Reading replacements in an antibody against a DUF4111 domain protein

The target, a DUF4111 domain-containing protein from Pseudomonadota: MSVKNGRITTLARIWRTVETDTISSKPAAASWSIKQLPQEYILVMHRAKAICIGEEKEYWDDIKALIKPCADFISDKINFKLARINLSENTYKSINMLNE

The starting binder, an antibody Fv: VH: QVQLVQSGGEVKKPGASVKVSCKASGYNFTDYSISWVRQAPGQGLEWMGWITFKDGDTNYEQKFQGRVTMTTDTSTGTAYMELRSLTSDDTAVYYCARGLGRINVLAPLFDFAVWGQGTTVTVSS VL: DIQLTQSPDSLAVSLGERATINCKSSQSLYGSATKRNSLAWYQQKPGQPPKLLIYWGKILASGVPDRFSGSGSGTDFTLTISSLQAEDVAVYYCQQSYFLPITFGGGTKVDIK

Predicted starting complex, target first:
Amino acid sequence: MSVKNGRITTLARIWRTVETDTISSKPAAASWSIKQLPQEYILVMHRAKAICIGEEKEYWDDIKALIKPCADFISDKINFKLARINLSENTYKSINMLNE
Amino acid sequence: QVQLVQSGGEVKKPGASVKVSCKASGYNFTDYSISWVRQAPGQGLEWMGWITFKDGDTNYEQKFQGRVTMTTDTSTGTAYMELRSLTSDDTAVYYCARGLGRINVLAPLFDFAVWGQGTTVTVSS
Amino acid sequence: DIQLTQSPDSLAVSLGERATINCKSSQSLYGSATKRNSLAWYQQKPGQPPKLLIYWGKILASGVPDRFSGSGSGTDFTLTISSLQAEDVAVYYCQQSYFLPITFGGGTKVDIK
């Protein structure tokens, strides 16, 4: 399982659902998340989106060191918000996508 | 040489729209993004939004969301910014700007090393 | 949104003297993953677009004279002109790029005393 591509865009989808109670595609959620990311992680998310939609081959070597920090940032945002909301049907669906 | 050349100044009435062009040349523009920044007379700089050349992905500052549309034409290397429902508060010089960094490398995306010459838009009744 | 506050609003400095401009950010601009501060400085002369002087808080842009330097980290940043020249009369802006939207300081006008 590629931690780099699948997890980053999946985390973006969960993040959007938790924040907005809206279900979206992985590419749409990636675009949404860029508005909330520190600049240092925009490249990671943009690369992940491009790979997800087949516009680039999977290649992470030049940004490898940023992948885990980016994923951790998004996970922390998700966990912070989850502590403050009642879970909705959309949120349950997004969380269950991590287990697929 | 690396260059951004903008369309000429315009005078508009309130309620109209304006579309400013920004022609990129002298570099591989499909690897980059364009930001639009405006400056009202005697005022500071205001970032309006950002568009990636290749994908056409946009991020608009909230104040302009719903009134601005940014597009690119990759065949000509031209970026466009359209601002609708103009008021006198939109009177400003409008700049396009390119960051140091390409969209797909570890380099600064929003440190604007290349600027267009500016397009003056005057909105008056 | 990240607010940037520049000080002073204006200053007058004798030729050859040091000019110092401060920029304070409402939140840290330090990227823990990259170890860089997302802070830039621009010079703008009347009728011209801004010119990039400094990025990442302290890195001199290509073609910028070394009398310009940037320092600081986190929330507090300084632009220094070590020996003011006549051509340095301009307005100077700081800019953050840590989070969208990109925001600028209000500017500092530098004049010859």
């Amino acid at each position: 399982m590629s931690v780099k591509n699948g997890r980053i865009t999946t985390l973006a989808r969960i993040w959007r659902t938790v924040e907005t109670d809206t279900i979206s595609s992985k590419p749409a959620a990636a675009s949404w998340s860029i508005k909330q990311l520190p600049q240092e992680y925009i490249l990671v998310m943009h690369r992940a989106k491009a790979i997800c939609i087949g516009e680039e081959k999977e290649y992470w070597d030049d940004i490898k060191a940023l992948i885990k920090p980016c994923a951790d940032f998004i996970s922390d945002k998700i966990n912070f918000k989850l502590a403050r909301i009642n879970l909705s049907e959309n949120t349950y669906k997004s969380i269950n996508m991590l287990n697929e | 040489q690396v260059q951004l050349v903008q369309s000429g100044g315009e005078v508009k009435k309130p309620g109209a729209s304006v579309k400013v062009s920004c022609k990129a040349s002298g570099y591989n523009f499909t690897d980059y993004s364009i930001s639009w920044v405006r400056q009202a007379p005697g005022q500071g700089l205001e970032w309006m939004g950002w568009i990636t050349f290749k994908d056409g992905d946009t991020n608009y500052e909230q104040k302009f969301q719903g009134r601005v549309t940014m597009t690119t034409d990759t065949s000509t290397g031209t970026a466009y910014m359209e601002l609708r429902s103009l008021t006198s508060d939109d009177t400003a010089v409008y700049y396009c700007a390119r960051g140091l960094g390409r969209i797909n490398v570890l380099a600064p995306l929003f440190d604007f090393a290349v600027w267009g010459q500016g397009t003056t838009v005057t909105v008056s009744s | 949104d990240i607010q940037l506050t520049q000080s002073p609003d204006s200053l007058a400095v004798s030729l050859g003297e040091r000019a110092t401009i401060n920029c304070k950010s409402s939140q840290s601009l330090y990227g823990s993953a990259t170890k860089r501060n997302s802070l830039a400085w621009y010079q703008q002369k009347p009728g011209q677009p801004p010119k990039l002087l400094i990025y990442w808080g302290k890195i001199l842009a290509s073609g910028v004279p070394d009398r310009f330097s940037g320092s600081g980290s986190g929330t507090d940043f300084t632009l220094t002109i070590s020996s003011l020249q006549a051509e340095d009369v301009a307005v100077y802006y700081c800019q953050q790029s840590y989070f969208l939207p990109i925001t600028f300081g209000g500017g500092t006008k530098v004049d010859i005393k």

The site takes in a largely helical stretch of the target from S31 to K49, with a loop at L37 and P38, along with the loop residues E55 and E56 and the helical L66 and P69. Binder residues carry H: for the heavy chain or L: for the light chain, numbered sequentially along each chain rather than by an antibody scheme. Target residues have no prefix. All structures and binding effects here come from computation, not from measurement. Each mutant is built on and compared with the reference, the best design up to that point.

What do H:I103->M in CDR-H3 and L:F99->L in CDR-L3 together do to affinity for the target?

Prediction: They raise it. H:I103 rests against H46, and the longer, flexible methionine reaches L43 as well. The smaller L:L99 keeps the phenylalanine's contacts with L37 and P38 but gives up Q36 and F73. Nearby, H:W50 and H:F110 settle against I42, while H:N104 loses its hydrogen bonds to R47 and E56. Better nonpolar fit may outweigh these losses, though neither replacement can be credited alone. Both are carried forward in the new reference.

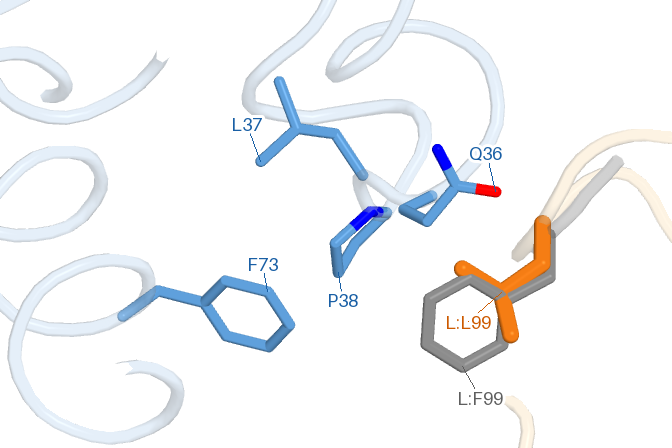
L:F99->L beside Q36, L37, P38 and F73, with the old side chain in gray, the new one in orange and target residues in blue. Dashes in these pictures mark polar contacts in a single prediction; a bond that most other predictions lack is treated as absent in the text.

Could you check whether H:D55->N, in CDR-H2, gives the target a stronger partner than the reference?

Prediction: No, an equivalent one. The aspartate hydrogen bonds to H46 but sits near the like charge of E55. The neutral asparagine bonds to E55 instead, so relief of the repulsion may simply offset the lost bond. The reference stays.

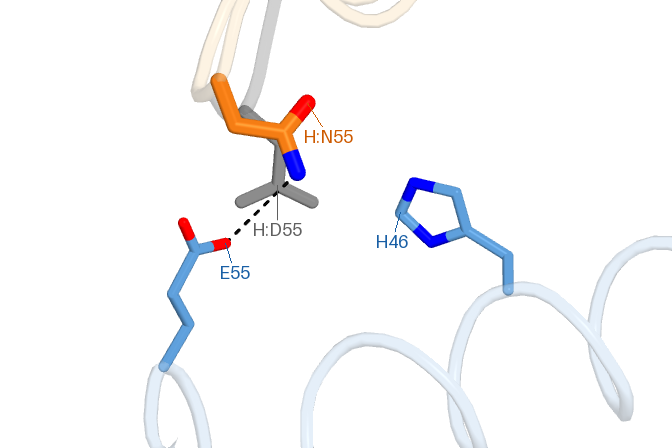
H:D55->N with target residues H46 and E55.

Say whether L:S38->Y, in CDR-L1, hurts or helps binding.

Prediction: It helps greatly. Serine only grazes Q39, whereas tyrosine lies against both Q39 and E40. Polar side chains like these have methylene groups that an aromatic ring can cover, so the ring probably fills space that serine leaves empty. The heavy chain adjusts too: H:W50 moves from I42 to I34, H:D57 gains a hydrogen bond to S31, and the H:N104 backbone regains R47, while H:D55 lets go of H46 and H:F110 of I42. This mutant becomes the reference.

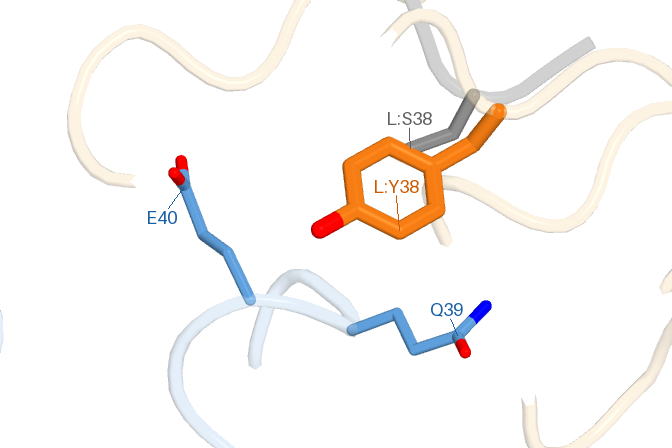
L:S38->Y with target residues Q39 and E40.

Would H:P108->V in CDR-H3, combined with L:Y38->S, make the binder better?

Prediction: Probably not; it looks far worse. Unlike proline, valine has a backbone NH, and a faint touch on Q39 becomes a backbone hydrogen bond. But serine withdraws the ring from Q39 and E40, and the heavy-chain contacts with I34, S31 and R47 that arrived with it disappear. Since tyrosine alone made a large difference, its removal is the likely cause, and the valine's own effect is unknown. Neither replacement is kept.

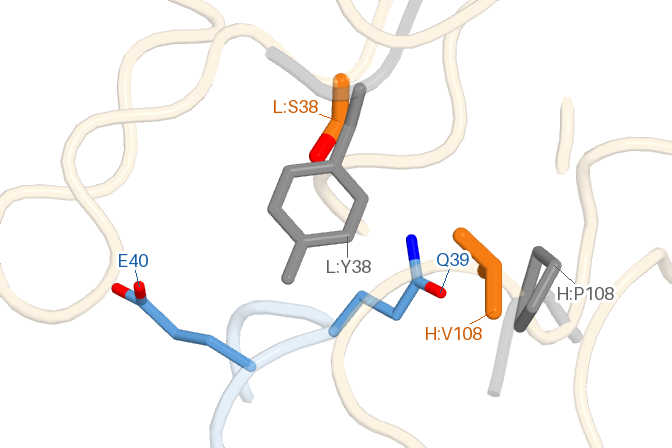
L:Y38->S and H:P108->V with target residues Q39 and E40.

True or false: the mutant with H:D55->S in CDR-H2 and H:L106->I in CDR-H3 binds less tightly than the reference.

Prediction: False; binding is roughly equal. In this reference H:D55 forms a salt bridge with K49 while still lying near E55. Serine drops both the attraction and the repulsion, which may cancel. Isoleucine keeps the leucine's contact with L43 and exchanges L66 for I63, one nonpolar neighbour for another. H:D57 also loses its bond to S31. The reference is unchanged.

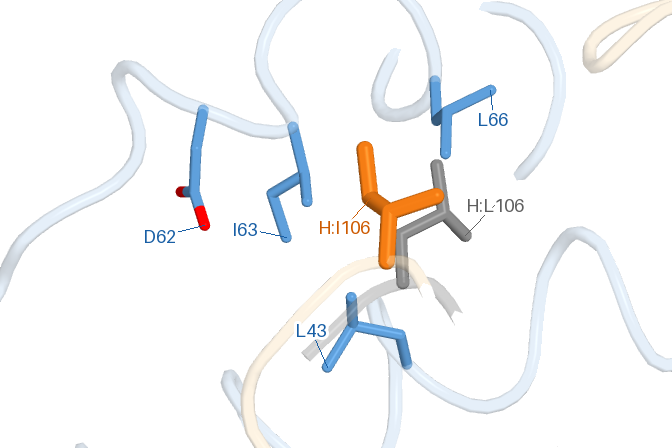
H:L106->I with target residues L43, D62, I63 and L66.

What does L:A33->L, in CDR-L1, do to affinity?

Prediction: It lowers it. Alanine sits against Y41 and P69 with its backbone bonded to E40. Leucine keeps all this and adds side-chain contact with E40 and L66, but its neighbours give ground. Although L:T34 gains a hydrogen bond to E40, it loses L66, while L:Y38 loses E40 and H:W50 loses I34. The extra bulk seems to displace useful contacts, so alanine stays.

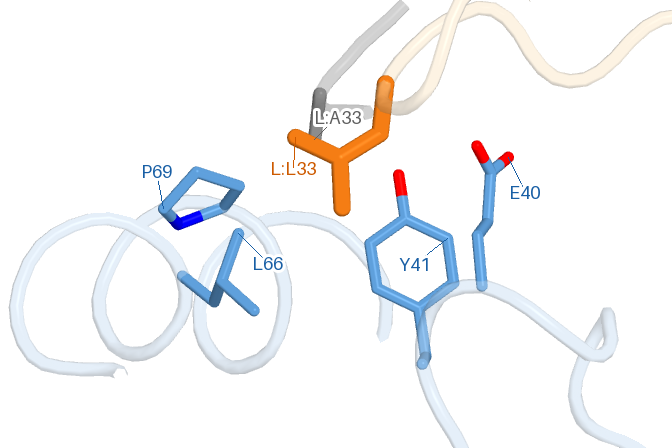
L:A33->L with target residues E40, Y41, L66 and P69.

Does H:D57->G in CDR-H2, together with L:Y38->R, give the target a stronger partner?

Prediction: No, a much weaker one. Glycine gives up the aspartate's hydrogen bond to S31 and its salt bridge with K49. Arginine hydrogen bonds to Q39, but it neither reproduces the ring's packing nor pairs with the acidic E40. Gains elsewhere, including a salt bridge from H:K54 to E56, come with lost packing at I34, K35 and L43. Either replacement could account for the drop, and neither is carried forward.

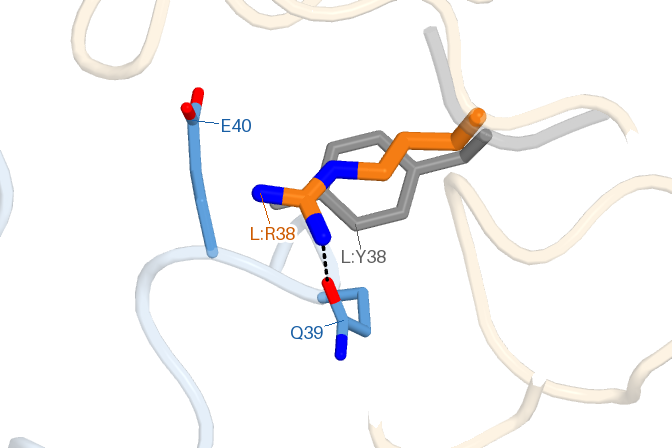
L:Y38->R with target residues Q39 and E40.

Say whether H:F110->Y in CDR-H3, paired with L:Y38->S, hurts or helps binding.

Prediction: It hurts badly. With the added hydroxyl, the ring at H:110 rests on I42 instead of Q39. Serine at L:38 again scarcely reaches Q39, and H:L109 loses its packing there too, leaving that glutamine much less covered. The L:S32 backbone also loses its bond to E40. Removing L:Y38 could explain the result by itself, so it says little about H:Y110. The reference stands.

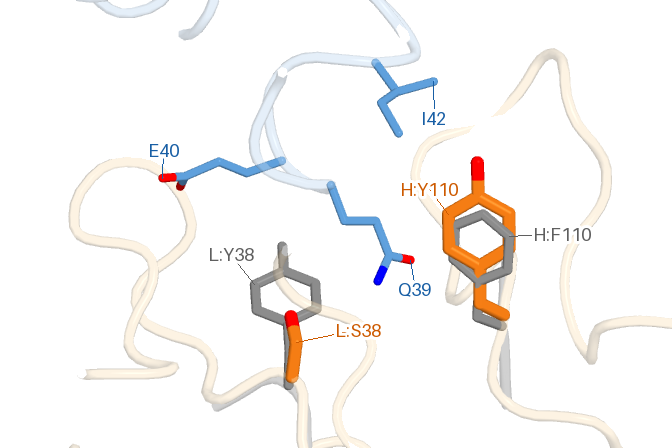
H:F110->Y and L:Y38->S with target residues Q39, E40 and I42.

Would L:L100->P, in CDR-L3, make the binder better?

Prediction: Probably, yes. Leucine only brushes I34 and K35, and proline is just as lightly engaged with K35, Q36 and L37. The gains lie elsewhere: H:N59 hydrogen bonds to the K35 backbone, H:F110 returns to I42, and L:Y98 leans on E40. Proline restricts the backbone, and may hold this loop in a shape that seats the surrounding residues better. This mutant is the new reference.

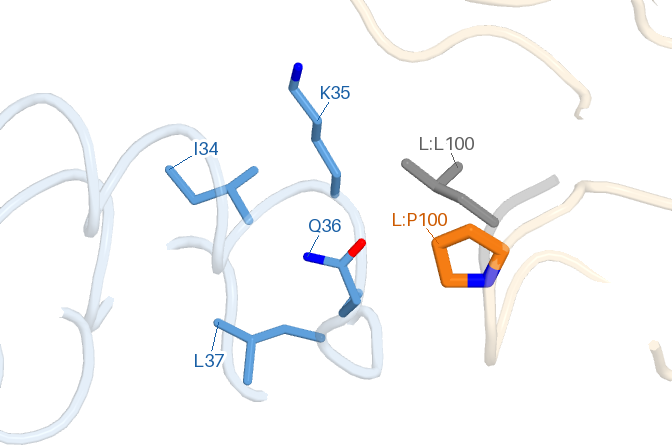
L:L100->P with target residues I34, K35, Q36 and L37.

True or false: the mutant with H:V105->S and H:A107->L, both in CDR-H3, binds less tightly than the reference.

Prediction: False; the two are about level. Before and after, H:105 only skims L43 and H:107 only skims Q39, which may be why changes of size and polarity matter little. H:L106 shifts from L66 to I63, and H:F110 comes away from Q39 and I42 with no evident net cost. Neither replacement is kept.

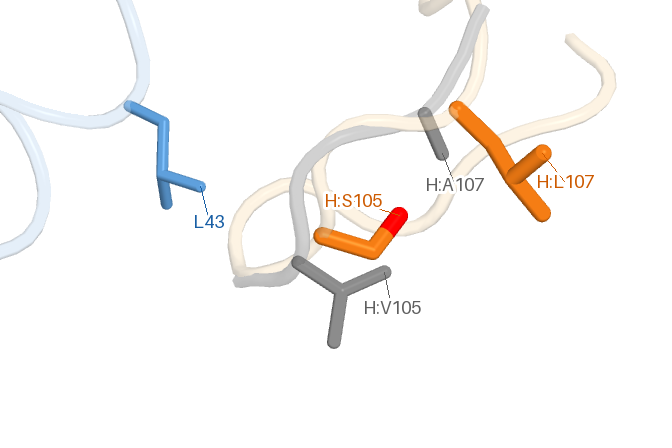
H:V105->S and H:A107->L with target residue L43.

What does H:V105->S do to affinity on its own?

Prediction: It leaves it essentially unchanged. Serine, like valine, is at the margin of L43. H:L106 again trades L66 for I63, and H:F110 loses Q39. Taken with the previous mutant, this suggests that neither the serine nor the leucine at H:107 has much effect. The reference keeps its valine.

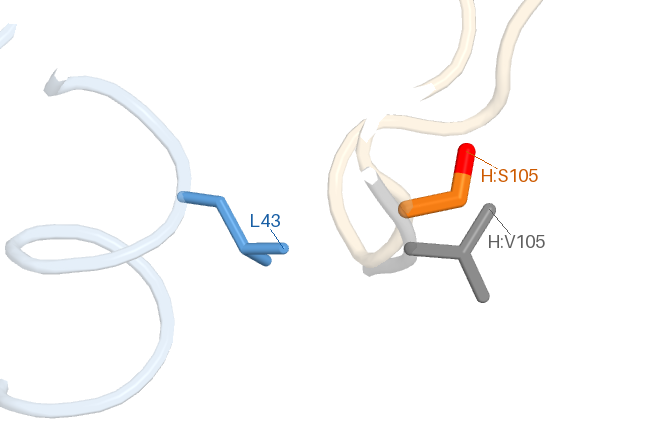
H:V105->S with target residue L43.

Could you check whether L:I59->T, in CDR-L2, makes a stronger partner for the target?

Prediction: No, a comparable one. Neither isoleucine nor the smaller, more polar threonine makes lasting contact with the target, so the new hydroxyl has no partner across the interface. The reference remains.

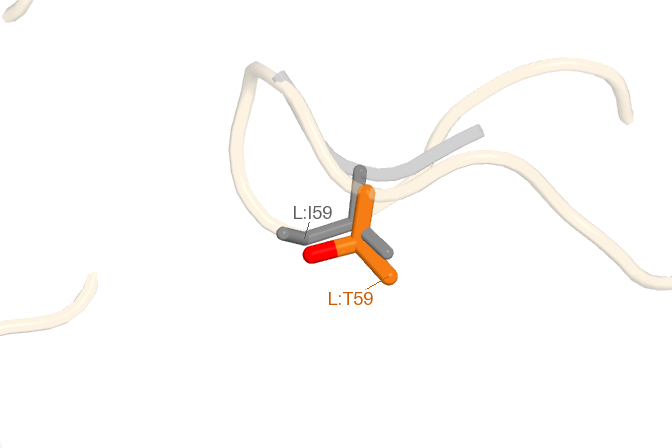
L:I59->T, with no target residue near enough to draw.

Say whether H:N59->Q, in CDR-H2, hurts or helps binding.

Prediction: It hurts. Both amides lie against K35 and hydrogen bond to its backbone, so the direct contacts do not explain the drop. Elsewhere L:P100 gains contact with Q36 and H:F110 loses I42. Glutamine is longer by a methylene, and keeping the same bond may require a less comfortable fit. Asparagine is retained.

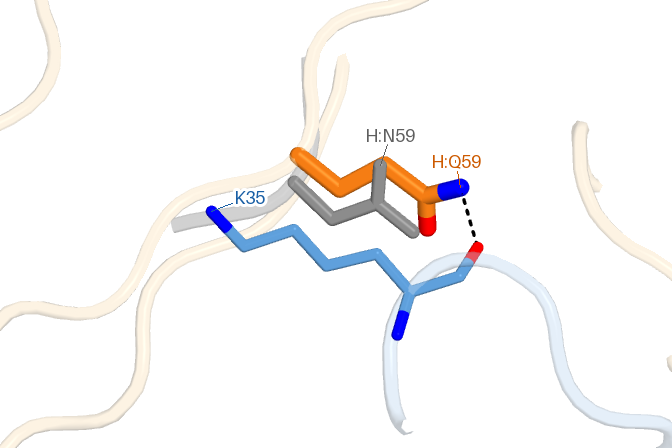
H:N59->Q with target residue K35.

Would L:I102->L, in CDR-L3, make the binder better?

Prediction: Probably not; it looks unchanged. The replacement moves a branch in a nonpolar side chain that does not engage the target in either form. H:W50 slips off I34 without a noticeable penalty. The reference is kept.

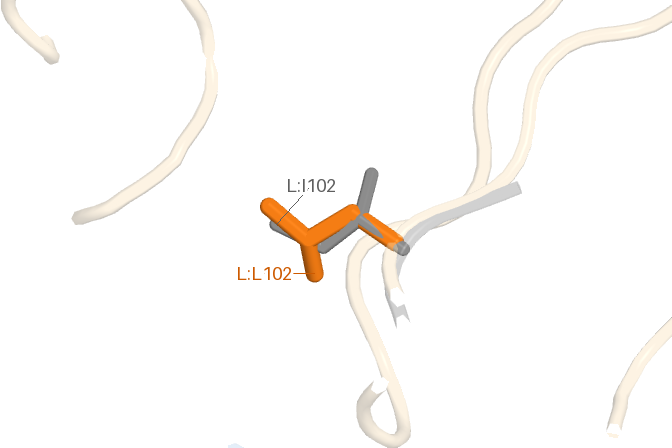
L:I102->L, with no target residue within drawing range.

True or false: the L:P100->I mutant, altered in CDR-L3, binds less tightly than the reference.

Prediction: True, it binds less tightly. Isoleucine makes only glancing contact with I34 and K35, much as the original leucine did, in place of proline's light touch on K35, Q36 and L37. H:T58 and H:N59 lose their hydrogen bonds to K35, and H:F110 leaves I42. Both open-chain residues fare worse than proline, supporting the inference that loop shape is what counts here. Proline stays.

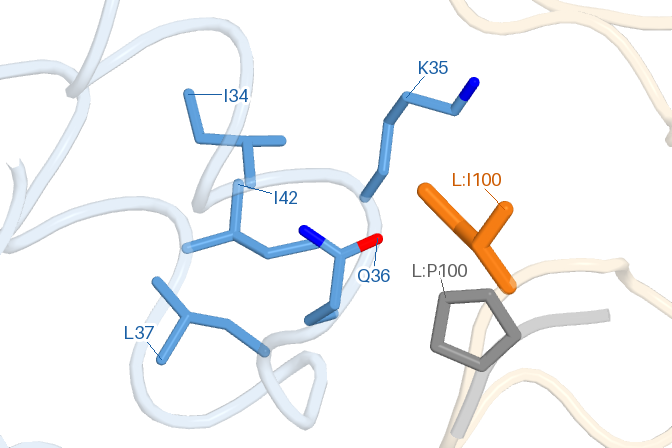
L:P100->I with target residues I34, K35, Q36, L37 and I42.

What does H:D31->S, in CDR-H1, do to affinity?

Prediction: It leaves it about the same. Neither residue has a persistent contact with the target, and the charge removed is apparently too remote to matter. The replacement is not kept.

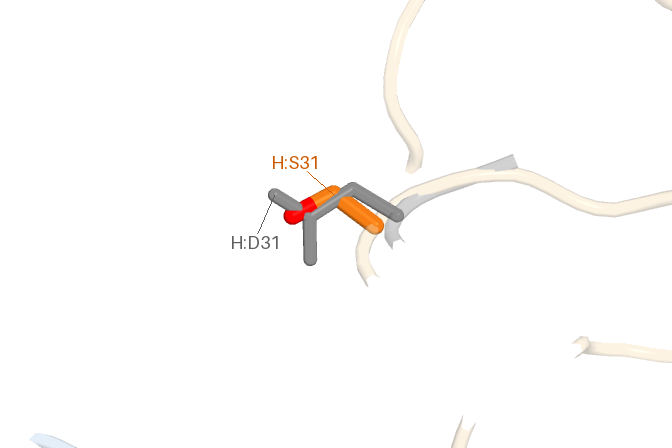
H:D31->S, with no target residue close enough to show.

Does H:F53->P, in CDR-H2, give the target a stronger partner than the reference?

Prediction: No, an equivalent one. Neither side chain holds on to the target. Next door, H:K54 loses a salt bridge with E55 while H:D55 escapes that same residue's like charge, changes that may balance. H:W50 loses I34 and L:P100 gains K35. The reference stays as it is.

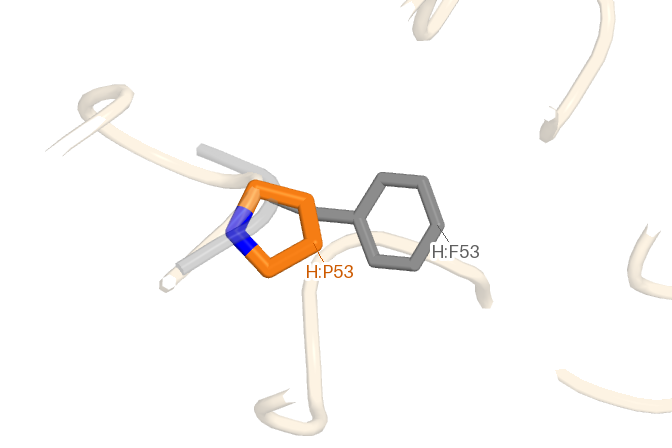
H:F53->P, with no target residue near enough to appear.

The best design overall carries H:I103->M, L:F99->L, L:S38->Y and L:L100->P. It is predicted to bind far better than the start, and its modelled interface is a confident one.

Its sequence: VH: QVQLVQSGGEVKKPGASVKVSCKASGYNFTDYSISWVRQAPGQGLEWMGWITFKDGDTNYEQKFQGRVTMTTDTSTGTAYMELRSLTSDDTAVYYCARGLGRMNVLAPLFDFAVWGQGTTVTVSS VL: DIQLTQSPDSLAVSLGERATINCKSSQSLYGSATKRNYLAWYQQKPGQPPKLLIYWGKILASGVPDRFSGSGSGTDFTLTISSLQAEDVAVYYCQQSYLPPITFGGGTKVDIK

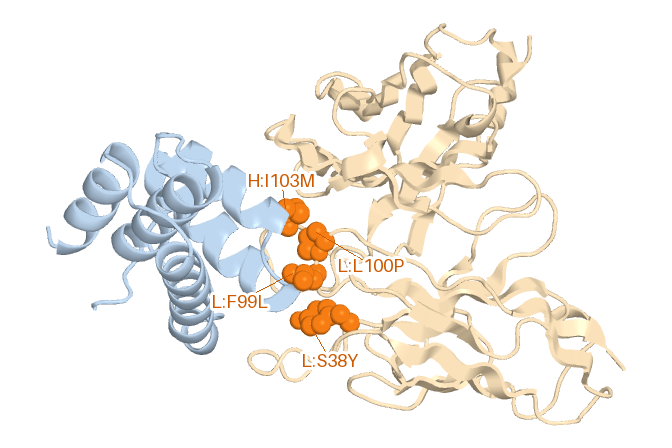
The whole final complex, with the target in pale blue, the binder in pale orange and side chains that differ from the start as orange spheres.

The predictions favor a binder that closely surrounds Q39 and E40. Hydrogen bonds come from L:S32, L:A33, L:T34, L:S97, L:Y98 and H:L109, largely through the backbone, and an aromatic ring at L:38 covers both target residues. Tyrosine there is the clearest single gain. The nonpolar surface formed by I42, L43 and L66, with H46 alongside, is met by hydrophobic residues at H:103, H:106, H:109 and H:110. Methionine at H:103 and leucine at L:99, against P38, are supported only as a pair.

The predictions also favor a small side chain at L:33, proline at L:100 and asparagine at H:59 against K35. An acid at H:57 suits K49 and S31, although its value is never tested alone. The changes to avoid are removing the L:38 ring, crowding L:33, lengthening H:59 and giving L:100 a branched aliphatic side chain. Those tried at H:55, amid mixed charges, and at the peripheral H:31, H:53, H:105, H:107, L:59 and L:102 bring no predicted gain.